The target is the Integrase SAM-like N-terminal domain-containing protein from Planctomycetota. Every structure and binding effect described here is computed; none has been measured in a laboratory.

Target sequence: MLNIPAALFTKYSLLLNKKSVPNSLHNNYKKWLRYYLDFCHKYCHGYAERESLKHFMIKLHEKNLSLAMQKEAARAVEFYYEMLGNNPHPVPLPEGEGSIGSHLPVRREG

Starting design, an antibody Fv with heavy chain HC and light chain LC, each numbered sequentially along the chain shown: VH: EVKLQESGPSLVKPSQTLSLTCSVTGDSDTDAAWSWIRQFPGNRLEYMGFVLSPRLPLYNPSLKSRISITRDTSKNQYYLDLNSVTTEDTAVYYCANVKYVYWGQGTTVTVSS VL: DIELTQSPATLSVTPGNSVSISCRASQSLLNPIGKQMLFWYQQKSHESPRLLIKYASTLESGIPSRFSGSGSGTDFTLSINSVETEDLAVYFCQQGLRSHKTFGGGTKLEIK

Predicted complex (target, then binder):
């Protein structure tokens, strides 16, 4: 299992709070982030690349995870990418790429 | 012990499709993933792509329009198809695992009229 | 694409002396979890590449301890202490930070 620095999860929790994600959901999102990072490590995908999310989502689909779980996983990784960006986006946050669980709604900061 | 062997034609004419097979033997565990790398005259190495499952190919963007990498898990074989080849596709072609610990011996492919 | 520039292109050395090979990346190879995603390979004539060093400084199992790696960010070095005649080879660096892997152009080590 990949050794993930505690500081990474601390920074991730700060972003989740900024996005008004209820604290009761933070552990699920951190669990998905760990799965994503483990996947990228195992298969030598770039950790911060949106194409890596596409491949992760295909893997989850092949494992027959429910649509709700797949949507939650995508959401968790999208927050991670936003954390890595550090800069405000000059345009509205994109909906997930068309190929990333094409059924995911566009998210807006509330 | 894991072993990889590339096979296929050594000479291909321009505009044709180059087709290679990587055969994997030995005690490989589940979720193994294998990639294709080529080495041009003058030693330059180029990553081509890999496949984890039929739905999970990852290709070098410069080859994306011409390349297909597929697998047959029942035969433990991995296939490379490169369409519309030119003399610039002349290289030694290797298969390797994604961590690049295990490599095949390589197969030389010449593209010539 | 991340470009990797190796120097020198060719290096001649007398057995027993030490050498260093440089690899410079066009952007930092530090990943979000604190690993330097740079790898070193040895390729002898008529052989496939052999992994020597992973994560910039970690020696691969079975590799002689005279090989070592150092560096971070954009600047990395492969060092061979007390070169032996069997070390005649081309040496490559490779970045694993991006899904699209790239290799340096290689450094040919010649033995005097």
């Amino acid at each position: 299992m990949l050794n993930i620095p505690a500081a990474l999860f601390t920074k991730y929790s700060l972003l989740l709070n900024k996005k008004s994600v209820p604290n009761s959901l933070h552990n699920n999102y951190k669990k998905w982030l760990r799965y994503y990072l483990d996947f990228c490590h195992k298969y030598c995908h770039g950790y911060a690349e949106r194409e890596s999310l596409k491949h992760f989502m295909i893997k989850l689909h092949e494992k027959n995870l429910s649509l709700a779980m797949q949507k939650e996983a995508a959401r968790a990784v999208e927050f991670y990418y936003e954390m890595l960006g550090n800069n405000p986006h000059p345009v509205p946050l994109p909906e997930g790429e068309g190929s990333i669980g094409s059924h995911l709604p566009v998210r807006r900061e509330g | 012990e894991v072993k990889l062997q590339e096979s296929g034609p050594s000479l291909v004419k321009p505009s044709q499709t180059l087709s290679l097979t990587c055969s994997v033997t030995g005690d490989s565990d589940t979720d193994a993933a294998w990639s294709w790398i080529r080495q041009f005259p003058g030693n330059r190495l180029e990553y081509m792509g890999f496949v984890l499952s039929p739905r999970l190919p990852l290709y070098n963007p410069s080859l994306k329009s011409r390349i297909s990498i597929t697998r047959d898990t029942s035969k433990n074989q991995y296939y490379l198809d490169l369409n519309s080849v030119t003399t610039e596709d002349t290289a030694v072609y290797y298969c390797a695992n994604v961590k690049y610990v295990y490599w095949g011996q390589g197969t030389t492919v010449t593209v010539s009229s | 694409d991340i470009e990797l520039t190796q120097s020198p292109a060719t290096l001649s050395v007398t057995p027993g002396n030490s050498v260093s090979i440089s690899c410079r990346a066009s952007q930092s190879l530090l990943n979000p979890i604190g690993k330097q995603m740079l790898f070193w390979y040895q390729q002898k004539s008529h052989e496939s590449p052999r992994l020597l060093i992973k994560y910039a400084s970690t020696l691969e199992s079975g590799i002689p301890s005279r090989f070592s790696g150092s560096g971070s960010g954009t600047d990395f070095t492969l060092s061979i202490n007390s070169v032996e005649t069997e070390d005649l080879a081309v040496y490559f660096c490779q970045q694993g930070l991006r899904s699209h892997k790239t290799f340096g152009g290689g450094t040919k080590l010649e033995i005097k």

### Design 1: HC position 31

Q: HC Asp31, in CDR-H1, forms salt bridges with target Lys42 and Lys59 and rests against target Tyr43. Is the HC p.Asp31Asn variant a weaker or stronger partner for the target?

A: Apparently neither; predicted binding is about the same, and the starting design remains the working design. Asn31 keeps only slight contact with target Lys42 and Tyr43, and LC Arg98 also loses its salt bridge with target Glu49. Asparagine is uncharged, so it cannot form the salt bridges. The contacts do not explain why losing them costs so little.

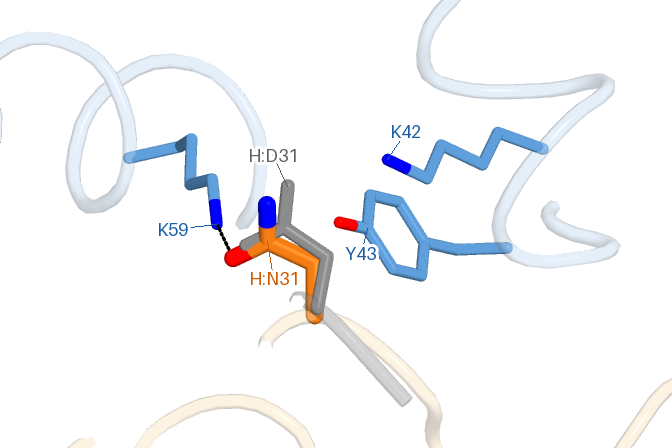
HC p.Asp31Asn in close-up, with the old side chain in gray, the new one in orange and target residues Lys42, Tyr43 and Lys59 in blue. Throughout, dashed lines are the polar contacts of just the one model drawn; the text goes by what most predictions agree on, which may be fewer bonds.

### Design 2: HC position 53

Q: HC Ser53, in CDR-H2, hydrogen-bonds to target Glu62. Is HC p.Ser53Thr likely to strengthen binding?

A: No, it is probably neutral, and the working design is unchanged. Thr53 makes the same hydrogen bond to target Glu62. The likely reason is that serine and threonine both carry a hydroxyl group, so the mutation preserves the polar chemistry and adds only a methyl group.

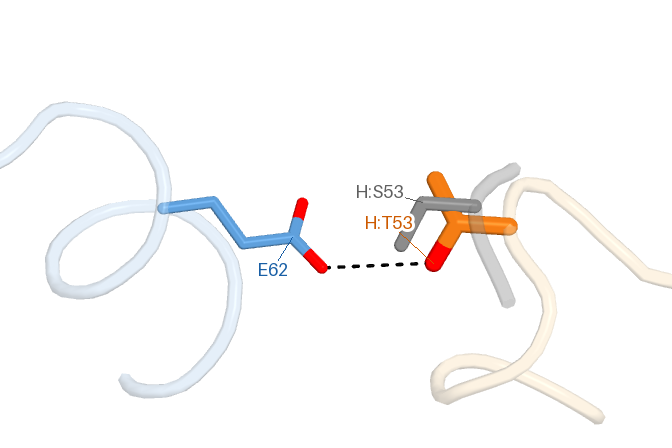
HC p.Ser53Thr in close-up, with target residue Glu62.

### Design 3: HC position 31 and LC position 101

Q: Two mutations come together here. HC Asp31 bridges target Lys42 and Lys59 and touches Tyr43, while LC Lys101, in CDR-L3, hydrogen-bonds through its side chain to the backbone of target Cys44 and rests against that residue. Could you be kind and say whether, after HC p.Asp31Val and LC p.Lys101Trp, the binder attaches to the target better than before?

A: No, it is predicted to attach far less well, so the pair is not carried forward. Val31 has only slight contact with target Tyr43, and Trp101 makes no lasting contact with the target. Valine cannot pair with the lysines, and tryptophan does not replace the lost lysine contacts. Losing the charge at HC 31 was roughly neutral with asparagine, so it is unlikely to be the whole story, but the pair does not show which mutation does the harm.

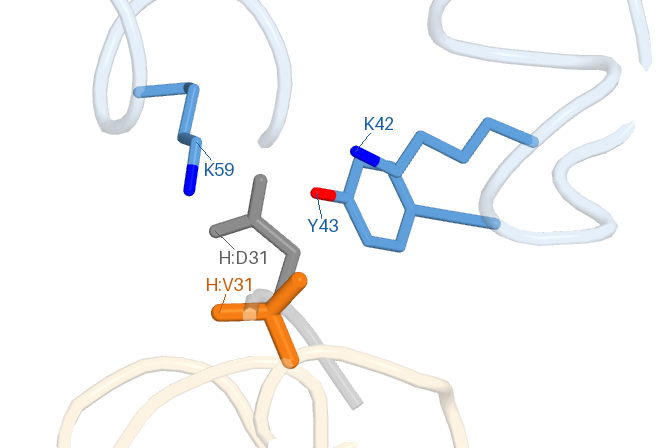
HC p.Asp31Val in close-up, with target residues Lys42, Tyr43 and Lys59.

### Design 4: HC position 50

Q: HC Phe50, in CDR-H2, rests against target His45. What happens to binding of the target when the binder carries HC p.Phe50Thr?

A: Binding probably improves, and this becomes the working design. Yet Thr50 makes no lasting contact with the target, and HC Leu58 loses its packing against target His55. The listed contacts therefore do not explain the gain. At most, they suggest that a large aromatic side chain is not needed here.

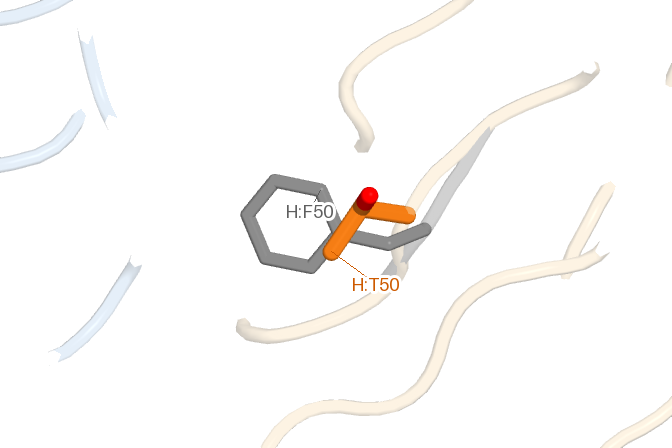
HC p.Phe50Thr in close-up, with the old binder laid onto the new pose and no target residue close enough to be drawn.

### Design 5: HC position 56 and LC position 32

Q: In the working design, HC Leu56, in CDR-H2, lies against target Lys54, His55 and Ile58, and its backbone hydrogen-bonds to His55. LC Pro32, in CDR-L1, lies against target Tyr47 and Leu84. Is the variant with HC p.Leu56Tyr and LC p.Pro32Arg a weaker or stronger partner for the target?

A: Far weaker, it appears from the prediction, and the working design stays as it was. Tyr56 still meets target His55 and Ile58 but loses Lys54 and the backbone hydrogen bond. Arg32 keeps Leu84 but loses Tyr47. A plausible reason is that larger, more polar side chains fit these surfaces less well, though the two effects cannot be separated.

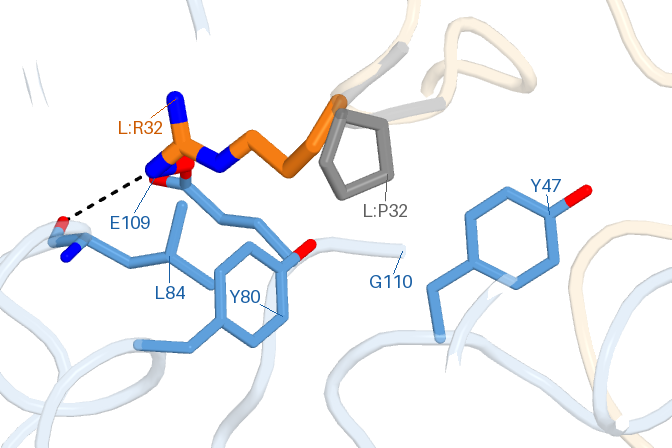
LC p.Pro32Arg in close-up, with target residues Tyr47, Tyr80, Leu84, Glu109 and Gly110.

### Design 6: LC position 99

Q: LC Ser99, in CDR-L3, uses its side chain to hydrogen-bond to the backbone of target Gly46 and to Glu49, and its own backbone also hydrogen-bonds to Glu49. Is LC p.Ser99Ile likely to strengthen binding?

A: No, it is probably neutral, and it is not carried forward. Ile99 keeps the backbone hydrogen bond and now packs against target His45, Glu49 and Glu51. The binder also shifts: HC Asp29 gains a salt bridge with target Lys42, HC Leu52 reaches His45 and HC Leu58 reaches His55, while HC Leu56 loses Lys54 and its backbone hydrogen bond to His55. Isoleucine has no hydroxyl group, so the new packing may be offsetting the lost side-chain hydrogen bonds.

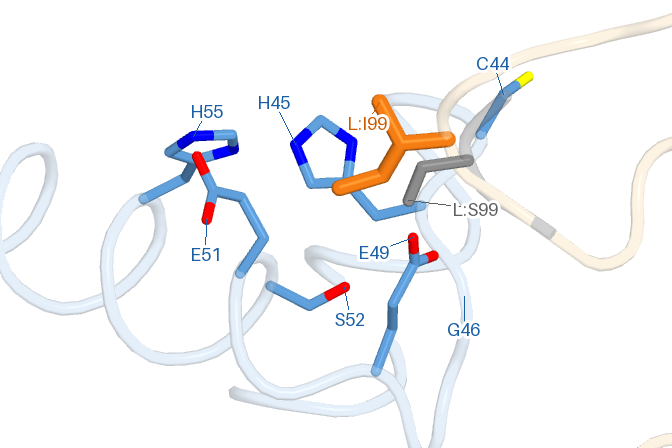
LC p.Ser99Ile in close-up, with target residues Cys44, His45, Gly46, Glu49, Glu51, Ser52 and His55.

### Design 7: HC position 58 and LC position 99

Q: HC Leu58, in CDR-H2, has slight contact with target His45, Glu51 and His55. LC Ser99 has the hydrogen bonds to target Gly46 and Glu49 described above. Could you be kind and say whether, after HC p.Leu58Phe and LC p.Ser99Thr, the binder attaches to the target better than before?

A: Yes, it is predicted to attach better, and the pair enters the working design. Phe58 now packs against target Glu51. Thr99 keeps all of serine's hydrogen bonds and adds packing against target His45, while HC Val98 loses its contact with Tyr43. Threonine's hydroxyl and extra methyl group suit both roles, but the gain belongs to the pair, since neither mutation is tried alone.

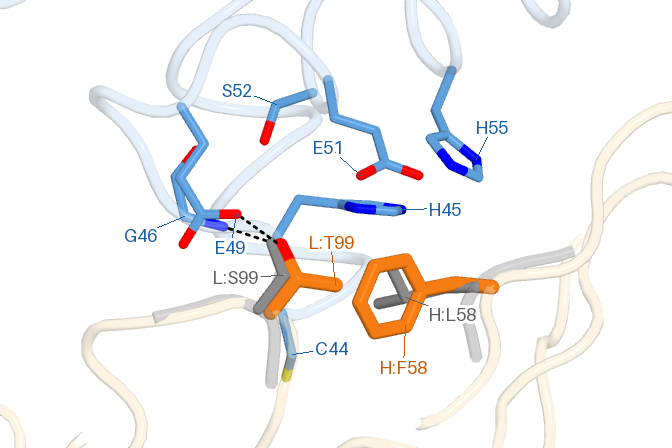
LC p.Ser99Thr and HC p.Leu58Phe in close-up, with target residues Cys44, His45, Gly46, Glu49, Glu51, Ser52 and His55.

### Design 8: HC position 33

Q: HC Ala33, in CDR-H1, rests against target Tyr43. What happens to binding of the target when the binder carries HC p.Ala33Val?

A: Binding probably deteriorates, so alanine stays. Val33 still meets target Tyr43, and LC Asn31 and LC Pro32 gain packing against target Tyr47 and Tyr80. However, the backbone of HC Asp31 loses its hydrogen bond to Tyr43. Valine's extra bulk may disturb the fit around this tyrosine.

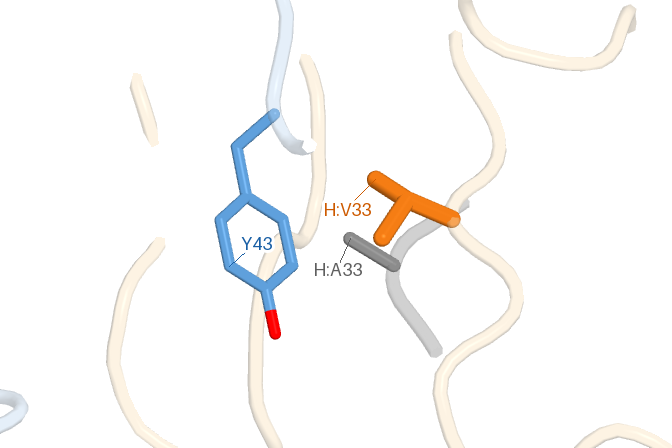
HC p.Ala33Val in close-up, with target residue Tyr43.

### Design 9: HC position 98 and LC position 31

Q: HC Val98, in CDR-H3, rests against target Cys44, and LC Asn31, in CDR-L1, has slight contact with target Tyr47. Is the variant with HC p.Val98Phe and LC p.Asn31Ile a weaker or stronger partner for the target?

A: Far weaker, it appears from the prediction, and neither mutation is kept. Phe98 packs against target Lys42 and Tyr43 instead of Cys44, and Ile31 packs against Tyr47. HC Leu52 gains His45 and His55, and LC Ile33 gains Pro5. Against that, HC Lys99 loses its hydrogen bond to the backbone of target His41 and its contact with Cys44, and LC Pro32 loses Tyr47. The larger phenylalanine may crowd out neighboring contacts, but the pair leaves the cause unresolved.

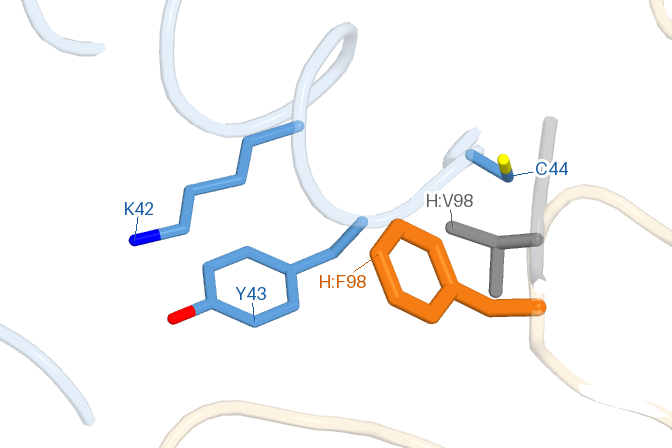
HC p.Val98Phe in close-up, with target residues Lys42, Tyr43 and Cys44.

### Design 10: LC positions 32 and 99

Q: LC Pro32 lies against target Tyr47 and Leu84. LC Thr99 packs against target His45, and it hydrogen-bonds to the backbone of Gly46 and, through both side chain and backbone, to Glu49. Are LC p.Pro32Gly and LC p.Thr99Val together likely to strengthen binding?

A: No, they probably weaken it greatly, and the working design stands. Gly32 loses both packing contacts, though its backbone hydrogen-bonds to target Tyr80. Val99 packs against His45 and Glu49 and keeps only the backbone hydrogen bond to Glu49. Elsewhere, HC Leu52 loses Phe39 and HC Leu56 loses Lys54. Glycine lacks a side chain to pack and valine lacks a hydroxyl group, so both changes could contribute; their shares are unknown.

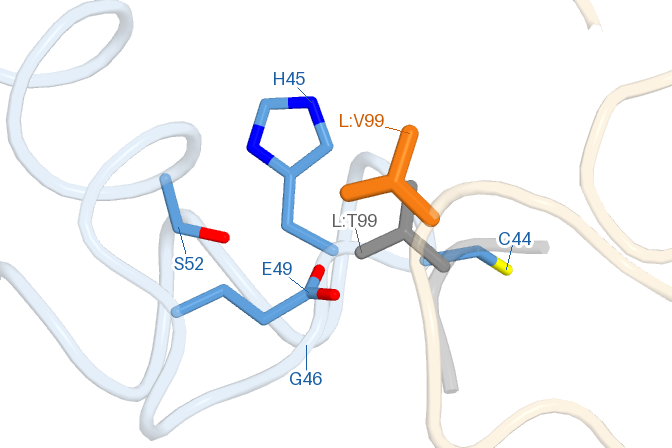
LC p.Thr99Val in close-up, with target residues Cys44, His45, Gly46, Glu49 and Ser52.

### Design 11: HC position 57

Q: HC Pro57, in CDR-H2, has only slight contact with target His55. Could you be kind and say whether, after HC p.Pro57Val, the binder attaches to the target better than before?

A: No, the prediction is about as before, and proline is retained. Val57 has the same slight contact. Nearby, HC Leu52 gains His45, HC Val98 gains Tyr43, and HC Leu56 exchanges Lys54 for Lys59. A residue with so little contact probably has little direct influence.

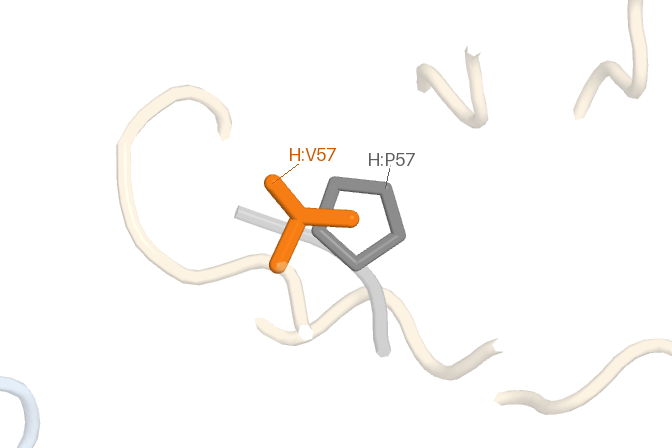
HC p.Pro57Val in close-up, with no target residue close enough to be drawn.

### Design 12: HC position 31 again

Q: In the present working design, HC Asp31 forms salt bridges with target Lys59 and Lys63, and its backbone hydrogen-bonds to target Tyr43. What happens to binding of the target when the binder carries HC p.Asp31Glu?

A: Binding probably stays level, and aspartate is kept. Glu31 retains those contacts and adds a salt bridge with target Lys42. Both residues are negatively charged, which suits this lysine-rich patch, but the additional bridge brings no clear predicted gain.

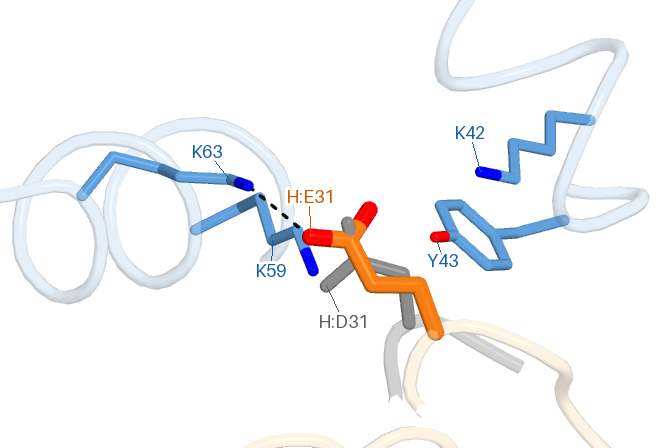
HC p.Asp31Glu in close-up, with target residues Lys42, Tyr43, Lys59 and Lys63.

### Design 13: LC position 55

Q: LC Tyr55, in CDR-L2, has slight contact with target His41. Is the LC p.Tyr55Trp variant a weaker or stronger partner for the target?

A: Apparently neither, according to the prediction, and tyrosine stays. Trp55 has the same slight contact with target His41. One aromatic residue replaces another at the margin of the interface, which probably explains the small effect.

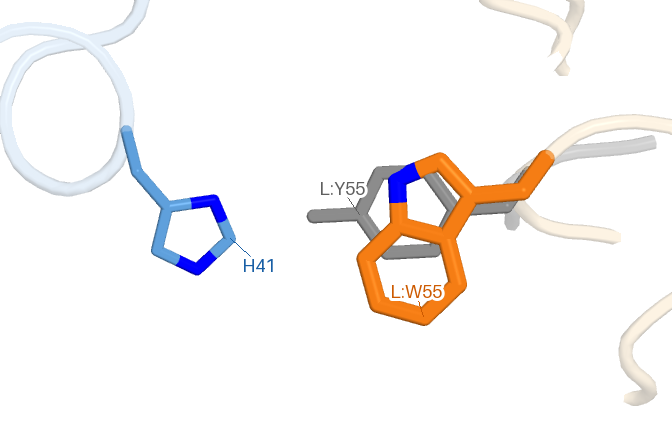
LC p.Tyr55Trp in close-up, with target residue His41.

### Design 14: LC position 97

Q: LC Leu97, in CDR-L3, has slight contact with target Gly46 and Glu49. Is LC p.Leu97Tyr likely to strengthen binding?

A: Yes, likely, and this becomes the working design. Tyr97 keeps those slight contacts and adds equally light ones with target Tyr47 and Ala48. The larger aromatic side chain may cover a little more of this loop, although such light contacts only partly explain the predicted gain.

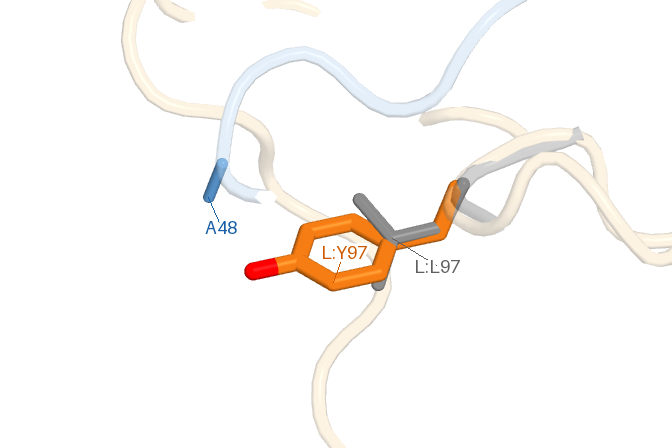
LC p.Leu97Tyr in close-up, with target residue Ala48.

### Design 15: HC position 56 again

Q: HC Leu56 lies against target Lys54, His55 and Ile58, and its backbone hydrogen-bonds to His55. Could you be kind and say whether, after HC p.Leu56Met, the binder attaches to the target better than before?

A: No, the prediction is about as before, and leucine remains. Met56 packs against target His55, Ile58 and Lys59, but loses Lys54 and the backbone hydrogen bond. Both side chains are hydrophobic and similar in size, which probably lets one stand in for the other.

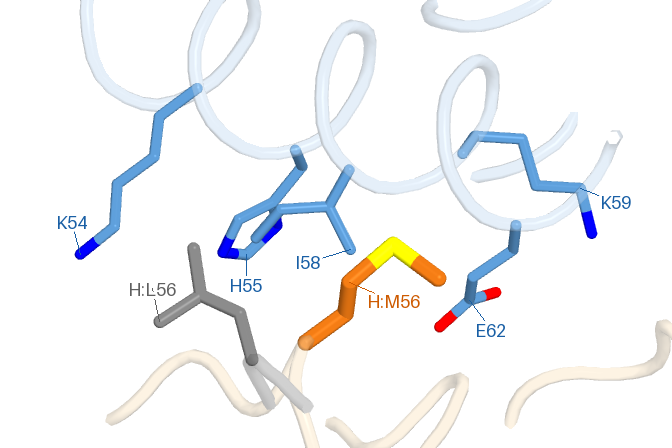
HC p.Leu56Met in close-up, with target residues Lys54, His55, Ile58, Lys59 and Glu62.

### The best design

Q: Which design is the overall best?

A: It is the design from the LC p.Leu97Tyr step, which also carries HC p.Phe50Thr, HC p.Leu58Phe and LC p.Ser99Thr. It is predicted to bind far better than the starting design, and its modelled interface is confident.

Best design, HC and LC: VH: EVKLQESGPSLVKPSQTLSLTCSVTGDSDTDAAWSWIRQFPGNRLEYMGTVLSPRLPFYNPSLKSRISITRDTSKNQYYLDLNSVTTEDTAVYYCANVKYVYWGQGTTVTVSS VL: DIELTQSPATLSVTPGNSVSISCRASQSLLNPIGKQMLFWYQQKSHESPRLLIKYASTLESGIPSRFSGSGSGTDFTLSINSVETEDLAVYFCQQGYRTHKTFGGGTKLEIK

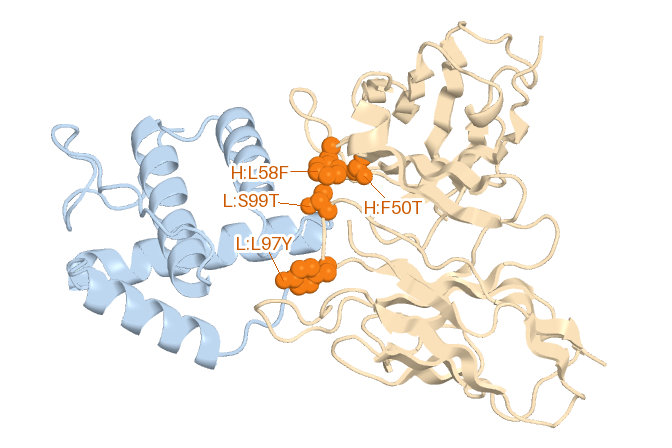
The whole final complex, with the target in pale blue, the binder in pale orange and the side chains that differ from the start shown as orange spheres.

### What this target wants from a binder

Q: Which positions carry the interface, and what does each need?

A: The predictions favor an acidic residue at HC 31, facing target Lys42, Lys59 and Lys63. Asparagine is tolerated, while valine appears only in a far worse pair. HC 33 should stay small beside target Tyr43, since valine is predicted to be worse. At HC 53, a hydroxyl group serves target Glu62. HC 56 favors a medium-sized hydrophobic residue, leucine or methionine, against target His55 and Ile58.

On the light chain, threonine at LC 99 combines hydrogen bonds to target Gly46 and Glu49 with packing against His45. Its benefit was seen only alongside HC Phe58, and isoleucine was neutral in place of serine, so the hydroxyl group is not strictly essential. Tyrosine is favored at LC 97, and threonine over phenylalanine at HC 50, though contacts explain that last gain poorly.

Q: What is best avoided?

A: The predictions advise caution in replacing LC Pro32, which packs against target Tyr47 and Leu84, LC Lys101, which hydrogen-bonds to the backbone of Cys44, or HC Val98, beside Cys44. Changes there appeared only in far worse pairs, so the blame remains shared. HC 57 and LC 55 offer little leverage with the substitutions tried.